# Editing an antibody Fv against a bacterial alkylhydroperoxidase

The starting design is an antibody Fv whose VH loops sit on a mostly helical patch of a bacterial alkylhydroperoxidase.

Target: MSYISKIDLSTAPQEVRAAVDNHLAQGYQLTNEKLTLLHNVTAFHTLEESSYELDRELQRLIGKRAADFYEYAISLQNDCLVCSAYFSRLLEKNHIDFATFDFTDDERLLIEYGRAIARDPKHVPEDLMRLMQQTFTEEQLVVITTMGVFMIANNYFNDILNVDPAPVQE

Starting design: VH: EVKLVESGGGLVKPGGSLKLSCAASGFDIIYYNMSWVRQSPEKRLEWVAEVKYLSDKQYYPDTVTGRFTISRDNAKNILYLEMSSLRSEDTAMYYCTRAFLTKKRKQYFDYWGQGTLVTVSA VL: DILLTQSPASLSASVGETVTITCRASENVNDFLAWYQQKQGKSPQLLVYNADTLFEGVPSRFSGSGSDTQFSLKINTLQPEDFGTYYCQHVYRRPYTFGGGTKLEIK

Computed backbone of the complex, before any changes:
């Protein structure tokens, strides 16, 4: 099924166990992707932990709800089942129907941007980029785009290695 | 090249209905606030409908609220104005307009079609 | 609704003259004002936005000025193609309203 086995934490090197302990201490949970990445601590830090840092910065710059909608739009476009389930549950908890919700203008724009970069980053419509430039500062655009690229990269990693989308087993 | 071509104007009796079309080319209407602006026989200009970019949100002045409906077909790149309960004061040349949005979120009408004439008379 | 009053309603001038058209708003609209030109038998065309910024392709003989409630459009060295009707419009809030127009005729 998966091309790379999940690391066995009971036999893992000290460096890996230390990275896991630090990650759990920050309140994050393990996933099959993380257990695959943890074969190399640098890969794990770079792809997974950097994403949390970017998400915090994104939330600071554009707000949590707008960041969540943007990230959800990317997850849906890329068919990321794990990511989509997370955001779907978050939206359901807040009584938000993504199909009919009355988004703000900025939220609608971010949703479309997320869909477009996930669909075809080489052919993002010029008019959409113009709207993004008119709406967001260059600092905001860099963080929005960087977070989006990291989500897409995570999706590619999972697709390429056929990582199991099911929850981590006991 | 940006083009806007209105059609569907004509003569109609008071209380009647009419649906205008605006075929857009050279850009995708989904990314722009699109509007209808009319010009009376006295040459007065009045904004009468707007639909927002990436949205179905619509705005109207009180003079037409409840009687006019703006819509668009993004796949065909066509903007519509459905007019009902027409009155003689609705007689005007109807222009389809595109707006560009400034960084202060203000919009200005940068392209106008040639217009289509609506005449409401008994 | 914000009322825009243009002055004069009509103006005669010769080629080569300089003219000024004014627009007064009933409320402060900051610099959110546009000027349009409508030639006979044609649709309006954007000349100026943000009170003083020329739209792309508009000759430099056109200039806009003003803020808040008082605005002007100046046309230096009139050319034959400049005759027509000029409208101001605010975009401060909905409904967006237009001035009554200033007809510029050849003398």
């Amino acid at each position: 099924m998966s091309y790379i086995s999940k690391i066995d934490l009971s036999t893992a090197p000290q460096e890996v166990r230390a990275a896991v302990d630090n990650h759990l201490a920050q309140g994050y949970q393990l996933t099959n992707e993380k257990l695959t990445l943890l074969h190399n601590v640098t890969a794990f830090h770079t792809l997974e932990e950097s994403s949390y840092e970017l998400d915090r910065e994104l939330q600071r710059l554009i707000g949590k709800r707008a960041a969540d909608f943007y990230e959800y739009a990317i997850s849906l476009q890329n068919d990321c089942l794990v990511c989509s389930a997370y955001f779907s549950r978050l939206l359901e908890k807040n009584h938000i129907d993504f199909a009919t919700f009355d988004f703000t203008d900025d939220e609608r724009l971010l949703i479309e941007y997320g869909r477009a970069i996930a669909r075809d980053p080489k052919h993002v419509p010029e008019d959409l980029m113009r709207l993004m430039q008119q709406t967001f500062t260059e600092e905001q655009l860099v963080v929005i785009t960087t977070m989006g690229v990291f989500m897409i990269a995570n999706n590619y990693f999972n697709d390429i290695l056929n990582v199991d989308p099911a929850p981590v087993q006991e | 090249e940006v083009k806007l071509v209105e059609s569907g104007g004509g003569l109609v009796k008071p209380g009647g209905s009419l649906k205008l079309s605006c075929a857009a080319s050279g850009f995708d209407i989904i990314y722009y606030n699109m509007s209808w602006v009319r010009q009376s026989p006295e040459k007065r200009l009045e904004w009468v409908a707007e639909v927002k970019y990436l949205s179905d949100k619509q705005y109207y002045p009180d003079t037409v609220t409840g009687r006019f409906t703006i819509s668009r077909d993004n796949a065909k790149n066509i903007l519509y104005l459905e007019m009902s309960s027409l009155r003689s004061e609705d007689t005007a040349m109807y222009y389809c307009t595109r707006a560009f949005l400034t960084k202060k979120r203000k919009q200005y009408f940068d392209y106008w079609g040639q217009g289509t004439l609506v005449t409401v008379s008994a | 609704d914000i009322l825009l009053t243009q002055s004069p309603a009509s103006l005669s001038a010769s080629v080569g003259e300089t003219v000024t058209i004014t627009c007064r708003a009933s409320e402060n609209v900051n610099d959110f004002l546009a000027w349009y030109q409508q030639k006979q038998g044609k649709s309006p065309q954007l000349l100026v936005y943000n009170a003083d910024t020329l739209f792309e392709g508009v000759p430099s003989r056109f200039s806009g000025s003003g803020s808040d409630t008082q605005f002007s459009l100046k046309i230096n060295t009139l050319q034959p193609e400049d005759f027509g009707t000029y409208y101001c419009q605010h975009v401060y809030r909905r409904p967006y309203t237009f001035g009554g127009g200033t007809k510029l005729e050849i003398k």

Numbering is sequential along each chain. VH Tyr31, Tyr53 and Leu54 cover a surface that includes target Leu109, Leu128 and Leu131, while VH Tyr32 hydrogen-bonds to target Asp127. VH Lys52, Lys57 and Arg105 form salt bridges with target Asp105, Asp102 and Asp106, respectively.

All structures and binding outcomes here are computed, not measured. Each step is compared with the parent sequence, the best design up to that point.

## 1. VH Tyr53Glu + Leu54Ile + Ser55Asn

This variant is predicted to behave as a severely compromised binder. It has no reliable pose, so its contacts are unknown. In the parent, VH Tyr53 lies against target Leu131, where a carboxylate is plausibly a poor substitute for a ring.

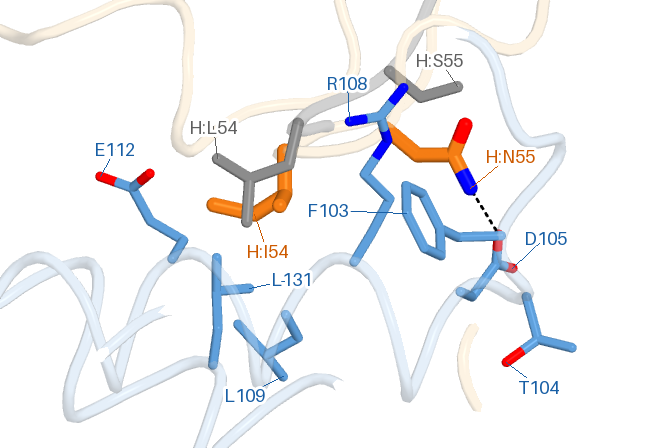
VH Leu54Ile + Ser55Asn, old side chains gray and new ones orange, with target Arg108, Leu109 and Glu112 in blue. Here and below, any dashes link polar atoms that lie close in one sampled model; the description keeps to bonds found in a majority of the models.

## 2. VH Phe100Ile + Thr102Ile + Gln107Leu

These edits are expected to improve binding and are carried forward. VH Ile100 rests against target Arg130, whereas the phenylalanine has no stable contact, and unedited VH Leu101 gains packing with target Leu131 and Gln134. VH residue 102 still only grazes the target and 107 makes no lasting contact, so the gain may reflect a better-seated loop.

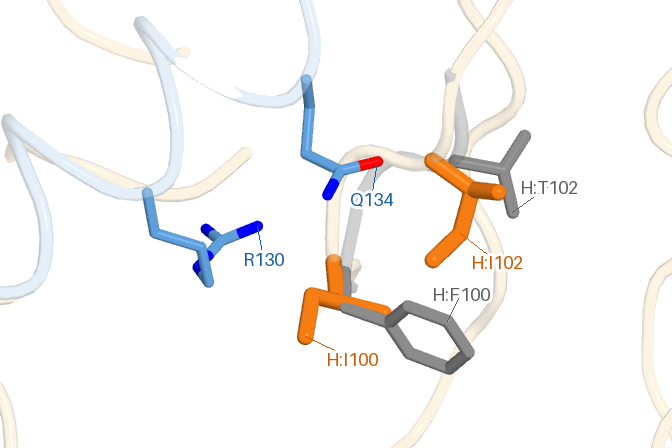
VH Phe100Ile + Thr102Ile with target Arg130 and Gln134.

## 3. VH Tyr32Trp + Tyr53Leu + Arg105Gly

In silico, this combination should sharply lower affinity. No dependable complex emerges. The edits remove the hydroxyl near target Asp127, the ring on target Leu131 and the charge paired with target Asp106, any of which could matter.

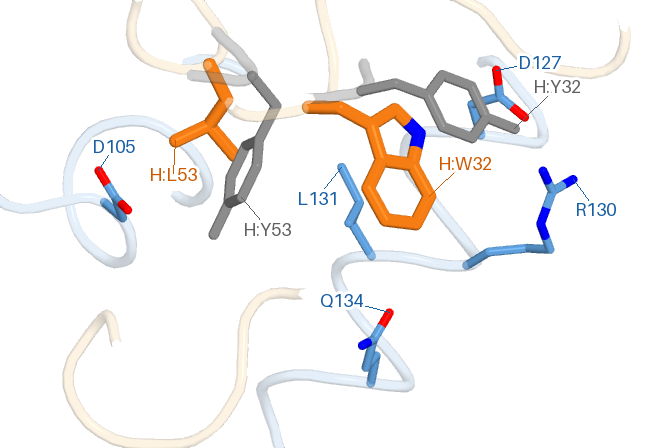
VH Tyr32Trp + Tyr53Leu with target Asp127 and Leu131.

## 4. VH Tyr32Phe + Leu54Gly + Ser55Ala + Lys57Arg

Against the target, this variant is predicted to perform far worse than the parent sequence. Its placement is uncertain. Glycine presumably leaves a gap where VH Leu54 meets target Leu109 and Glu112, and phenylalanine offers target Asp127 no hydroxyl.

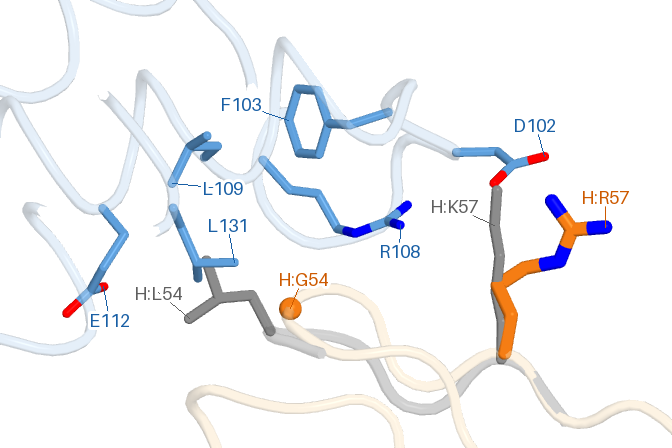
VH Leu54Gly + Lys57Arg overlaid on the parent pose, with target Asp102, Leu109 and Glu112.

## 5. VH Tyr32Asn + Tyr53Asn + Lys57Ile + Lys103Gln

With these edits introduced, computed affinity falls steeply. The binding mode is unresolved. The short asparagines probably cannot replace the tyrosines against target Asp127 and Leu131, and isoleucine cannot keep the salt bridge to target Asp102.

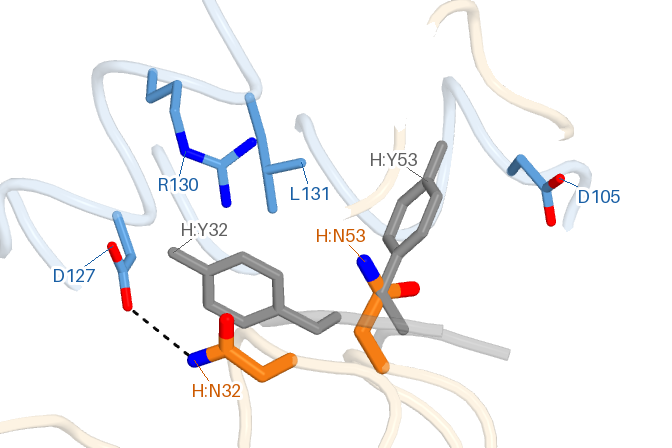
VH Tyr32Asn + Tyr53Asn with target Asp127 and Leu131.

## 6. VH Asn33Ser + Lys52Pro + Arg105Lys + VL Arg94Leu

The predicted effect on affinity is beneficial, and this variant becomes the parent sequence. VH Lys105 preserves the salt bridge to target Asp106. VH Pro52 gives up the bridge to target Asp105 but removes a positive charge near target Arg108, possibly easing repulsion. Unedited VH Lys57 loses its hydrogen bond to the target Phe103 backbone. Neither VH residue 33 nor VL residue 94 makes stable contact before or after, so the contacts do not fully explain the gain.

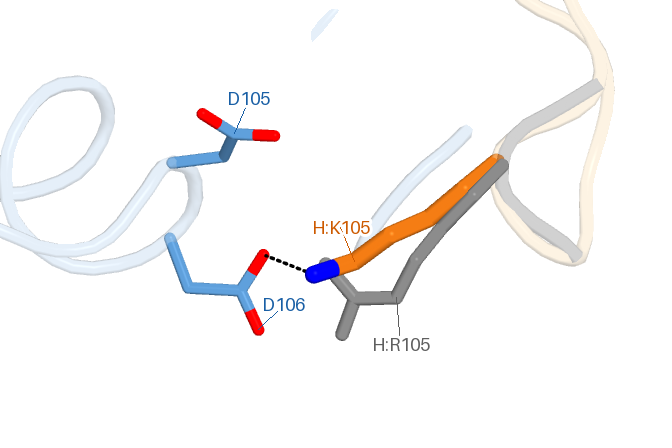
VH Arg105Lys with target Asp105 and Asp106.

## 7. VH Tyr32His + Leu54Ile + Lys103Gln

This variant is modelled as a compromised binder. VH His32 keeps the hydrogen bond to target Asp127, but VH Ile54 loses target Leu109, suggesting that side-chain branching matters. VH Gln103 loses packing on target Gln134 and a hydrogen bond to the target Gln133 backbone. The salt bridge with target Asp106 passes from VH Lys105 to VH Lys104.

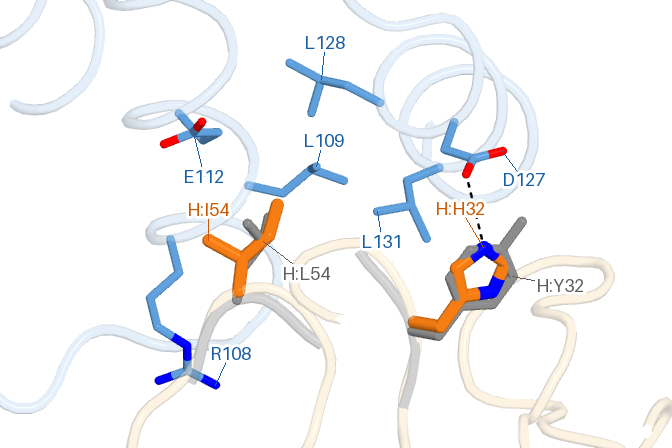
VH Tyr32His + Leu54Ile with target Leu109, Glu112 and Asp127.

## 8. VH Tyr32Phe + Leu101Trp + Lys103Thr

These edits are expected to weaken binding greatly. No credible pose results. In the parent, VH Leu101 fits against target Leu131 and Gln134 while its backbone hydrogen-bonds to target Arg130. Tryptophan may be too bulky there, and threonine too short to reach target Gln133.

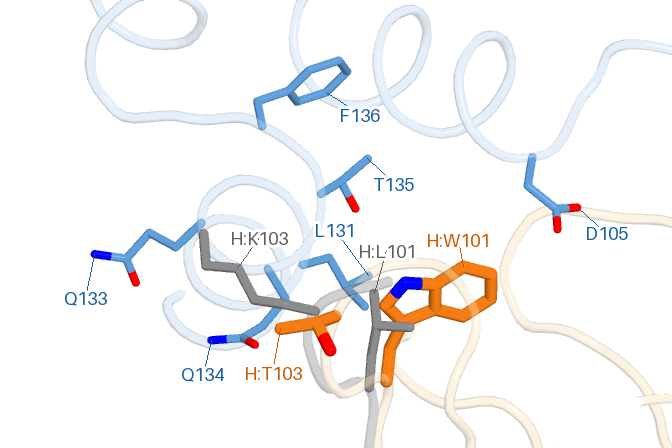
VH Leu101Trp + Lys103Thr overlaid on the parent pose, with target Leu131, Gln133 and Gln134.

## 9. VH Tyr32Arg + Lys57Leu + Lys104Tyr + Lys105Asn

In silico, this set should lower affinity drastically. The Fv cannot be placed reliably. Losing the lysines paired with target Asp102 and Asp106 is a plausible cause, and an arginine at the position facing target Asp127 does not rescue the variant.

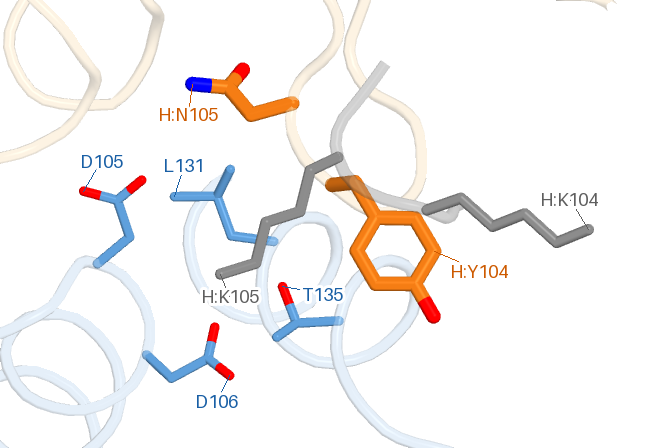
VH Lys104Tyr + Lys105Asn overlaid on the parent pose, with target Asp106 and Thr135.

## 10. VH Leu54Asp + Leu101Gly + Ile102Leu

Against the target, the modelled variant performs far worse than the parent sequence. Its contacts are undetermined, but two packing leucines are gone. VH Asp54 would also put negative charge beside target Leu109 and Glu112, probably incurring both desolvation and repulsion.

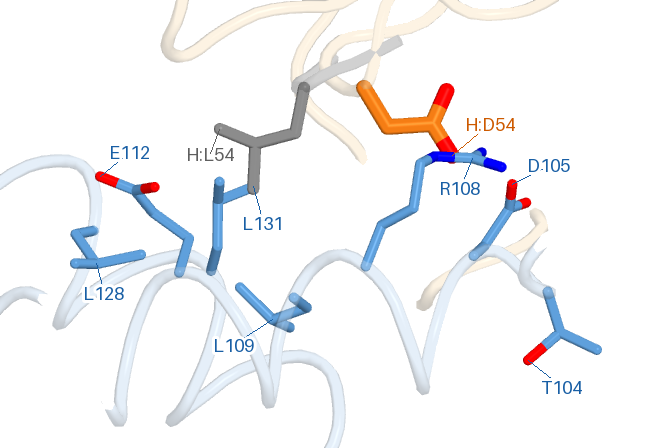
VH Leu54Asp overlaid on the parent pose, with target Arg108, Leu109 and Glu112.

## 11. VH Tyr31Val + Tyr32His + Leu54Ile + Ile100Trp

With these edits in place, predicted affinity drops sharply. No trustworthy pose remains. In the parent, VH Tyr31 spans target Pro125, Asp127, Leu128 and Leu131, a surface valine is probably too small to cover. Tryptophan may also crowd target Arg130.

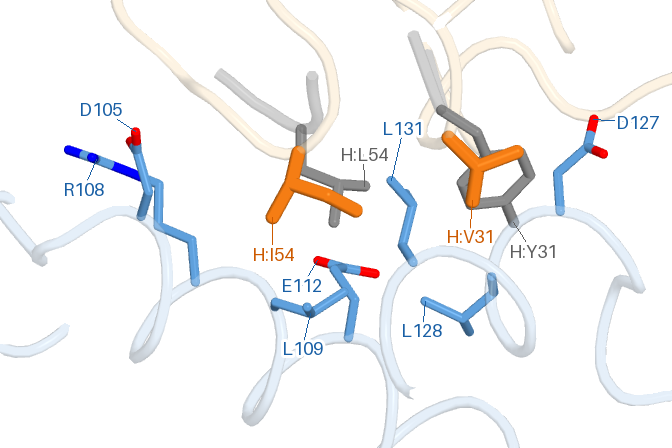
VH Tyr31Val + Leu54Ile with target Leu109, Leu128 and Leu131.

## 12. VH Tyr53Phe + Leu54Phe + Lys104Arg + Lys105Met

The expected effect on affinity is strongly detrimental. The complex is poorly defined. Methionine cannot form the salt bridge to target Asp106, and a rigid ring may not fit where VH Leu54 meets target Leu109 and Glu112.

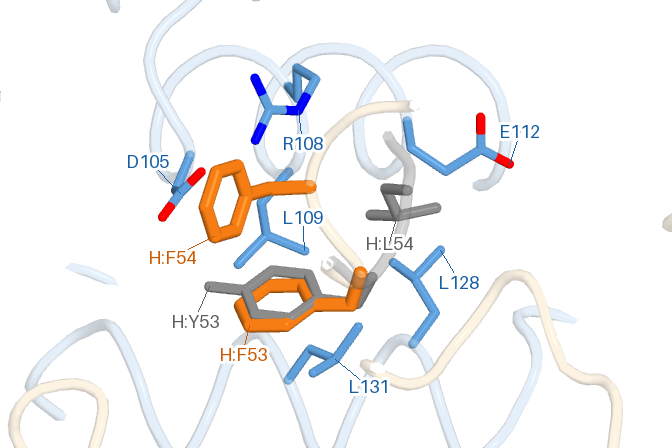
VH Tyr53Phe + Leu54Phe overlaid on the parent pose, with target Leu109, Glu112 and Leu131.

## 13. VH Ser33Asp + Ile102Thr + Lys105Arg

This variant is computed to be a much poorer binder. It lacks a convincing pose, which the parent's contacts do not explain. Two edits restore starting residues, so suspicion falls on the new charge at VH position 33, although the serine there has no stable target contact.

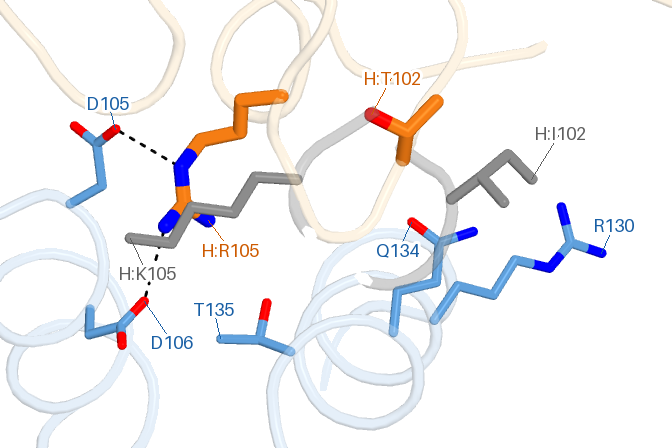
VH Ile102Thr + Lys105Arg with target Asp106 and Gln134.

## 14. VH Phe27Glu + Tyr32Ala + Ile100Gln

These edits are expected to weaken binding severely. The new contacts cannot be assigned. Alanine removes the tyrosine that engages target Asp127, glutamate may repel that same aspartate, and glutamine may sit less well on target Arg130.

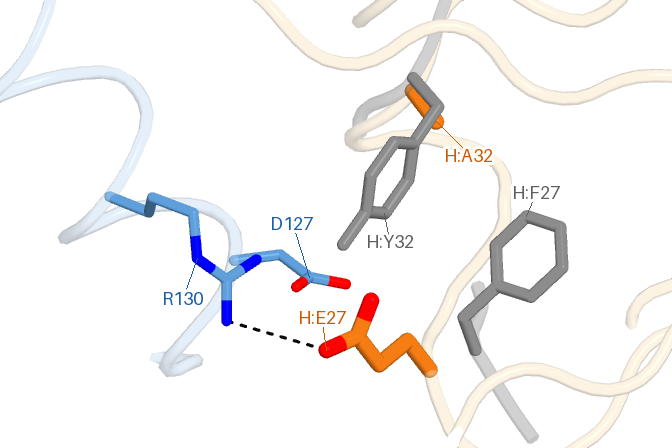
VH Phe27Glu + Tyr32Ala with target Asp127 and Arg130.

## 15. VH Ile102Thr + Lys103Arg + Lys105Arg + VL Asp31Glu

In silico, this combination should lower affinity. VH Arg103 only brushes the target, losing the lysine residue's hydrogen bonds to target Gln133 and Gln134. That may outweigh a new hydrogen bond to the target Thr135 backbone from VH Arg105, which keeps its salt bridge. VH Thr102 stays marginal and VL Glu31 makes no stable contact. A pose survives with two of the step 13 edits, further implicating VH Ser33Asp there without isolating it.

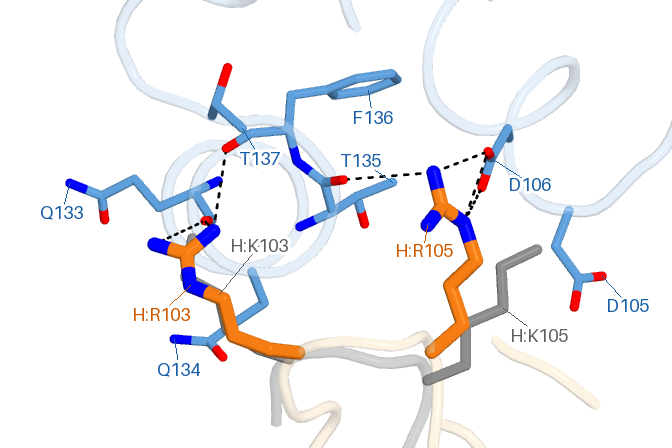
VH Lys103Arg + Lys105Arg with target Asp106, Gln133, Gln134 and Thr135.

## 16. VH Tyr32His + Tyr53Gln + Ser55Gly + Lys104Tyr

Against the target, this variant is predicted to fare far worse than the parent sequence. Its pose is unreliable. Histidine keeps the bond to target Asp127 in step 7, so losing the side chains that rest on target Leu131 and Arg108 may matter more.

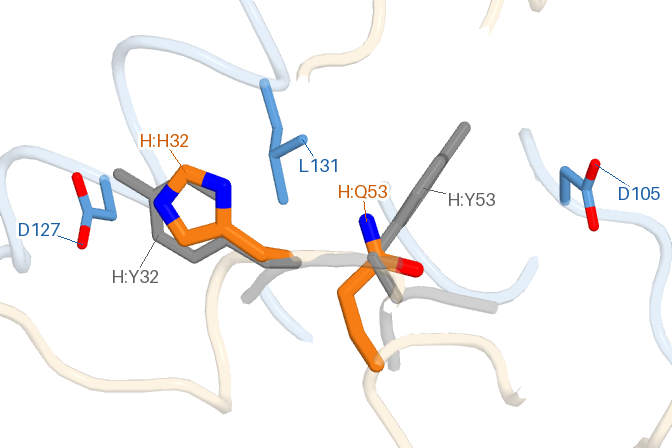
VH Tyr32His + Tyr53Gln overlaid on the parent pose, with target Asp127 and Leu131.

## The final design and what the target favors

The best design comes from step 6 and includes the step 2 edits. It is predicted to bind far better than the start, with moderate confidence in the modelled interface.

Final design: VH: EVKLVESGGGLVKPGGSLKLSCAASGFDIIYYSMSWVRQSPEKRLEWVAEVPYLSDKQYYPDTVTGRFTISRDNAKNILYLEMSSLRSEDTAMYYCTRAILIKKKKLYFDYWGQGTLVTVSA VL: DILLTQSPASLSASVGETVTITCRASENVNDFLAWYQQKQGKSPQLLVYNADTLFEGVPSRFSGSGSDTQFSLKINTLQPEDFGTYYCQHVYRLPYTFGGGTKLEIK

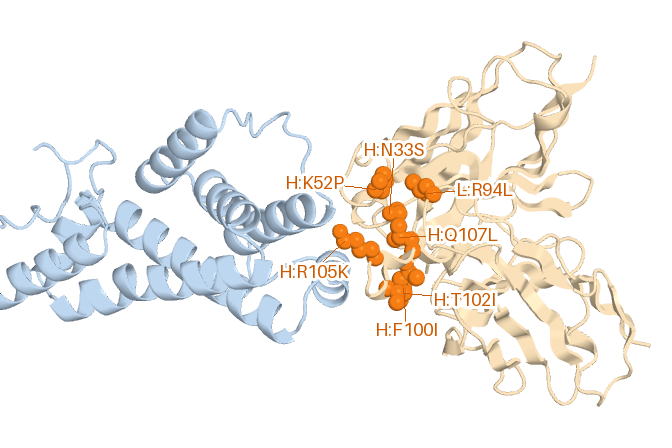
The final complex, with the target pale blue, the binder pale orange and side chains that differ from the start as orange spheres.

The predictions favor tyrosines at VH 31 and 53 around target Leu131, and a hydrogen-bonding tyrosine at VH 32 for target Asp127. They favor aliphatic side chains alongside: VH Leu54 on target Leu109, VH Ile100 on target Arg130, and VH Leu101 on target Leu131 and Gln134. Among polar residues, VH Ser55 rests on target Arg108, VH Lys57 and Lys105 pair with target Asp102 and Asp106, and VH Lys103 engages target Gln133 and Gln134. The salt bridge to target Asp105 appears dispensable.

The predictions disfavor shrinking or enlarging the packing side chains, removing those lysines, and placing acids near the target's carboxylates. Even conservative swaps at VH 54 and 103 accompany lost contacts. Because every step combines edits, these preferences for individual positions remain inferences.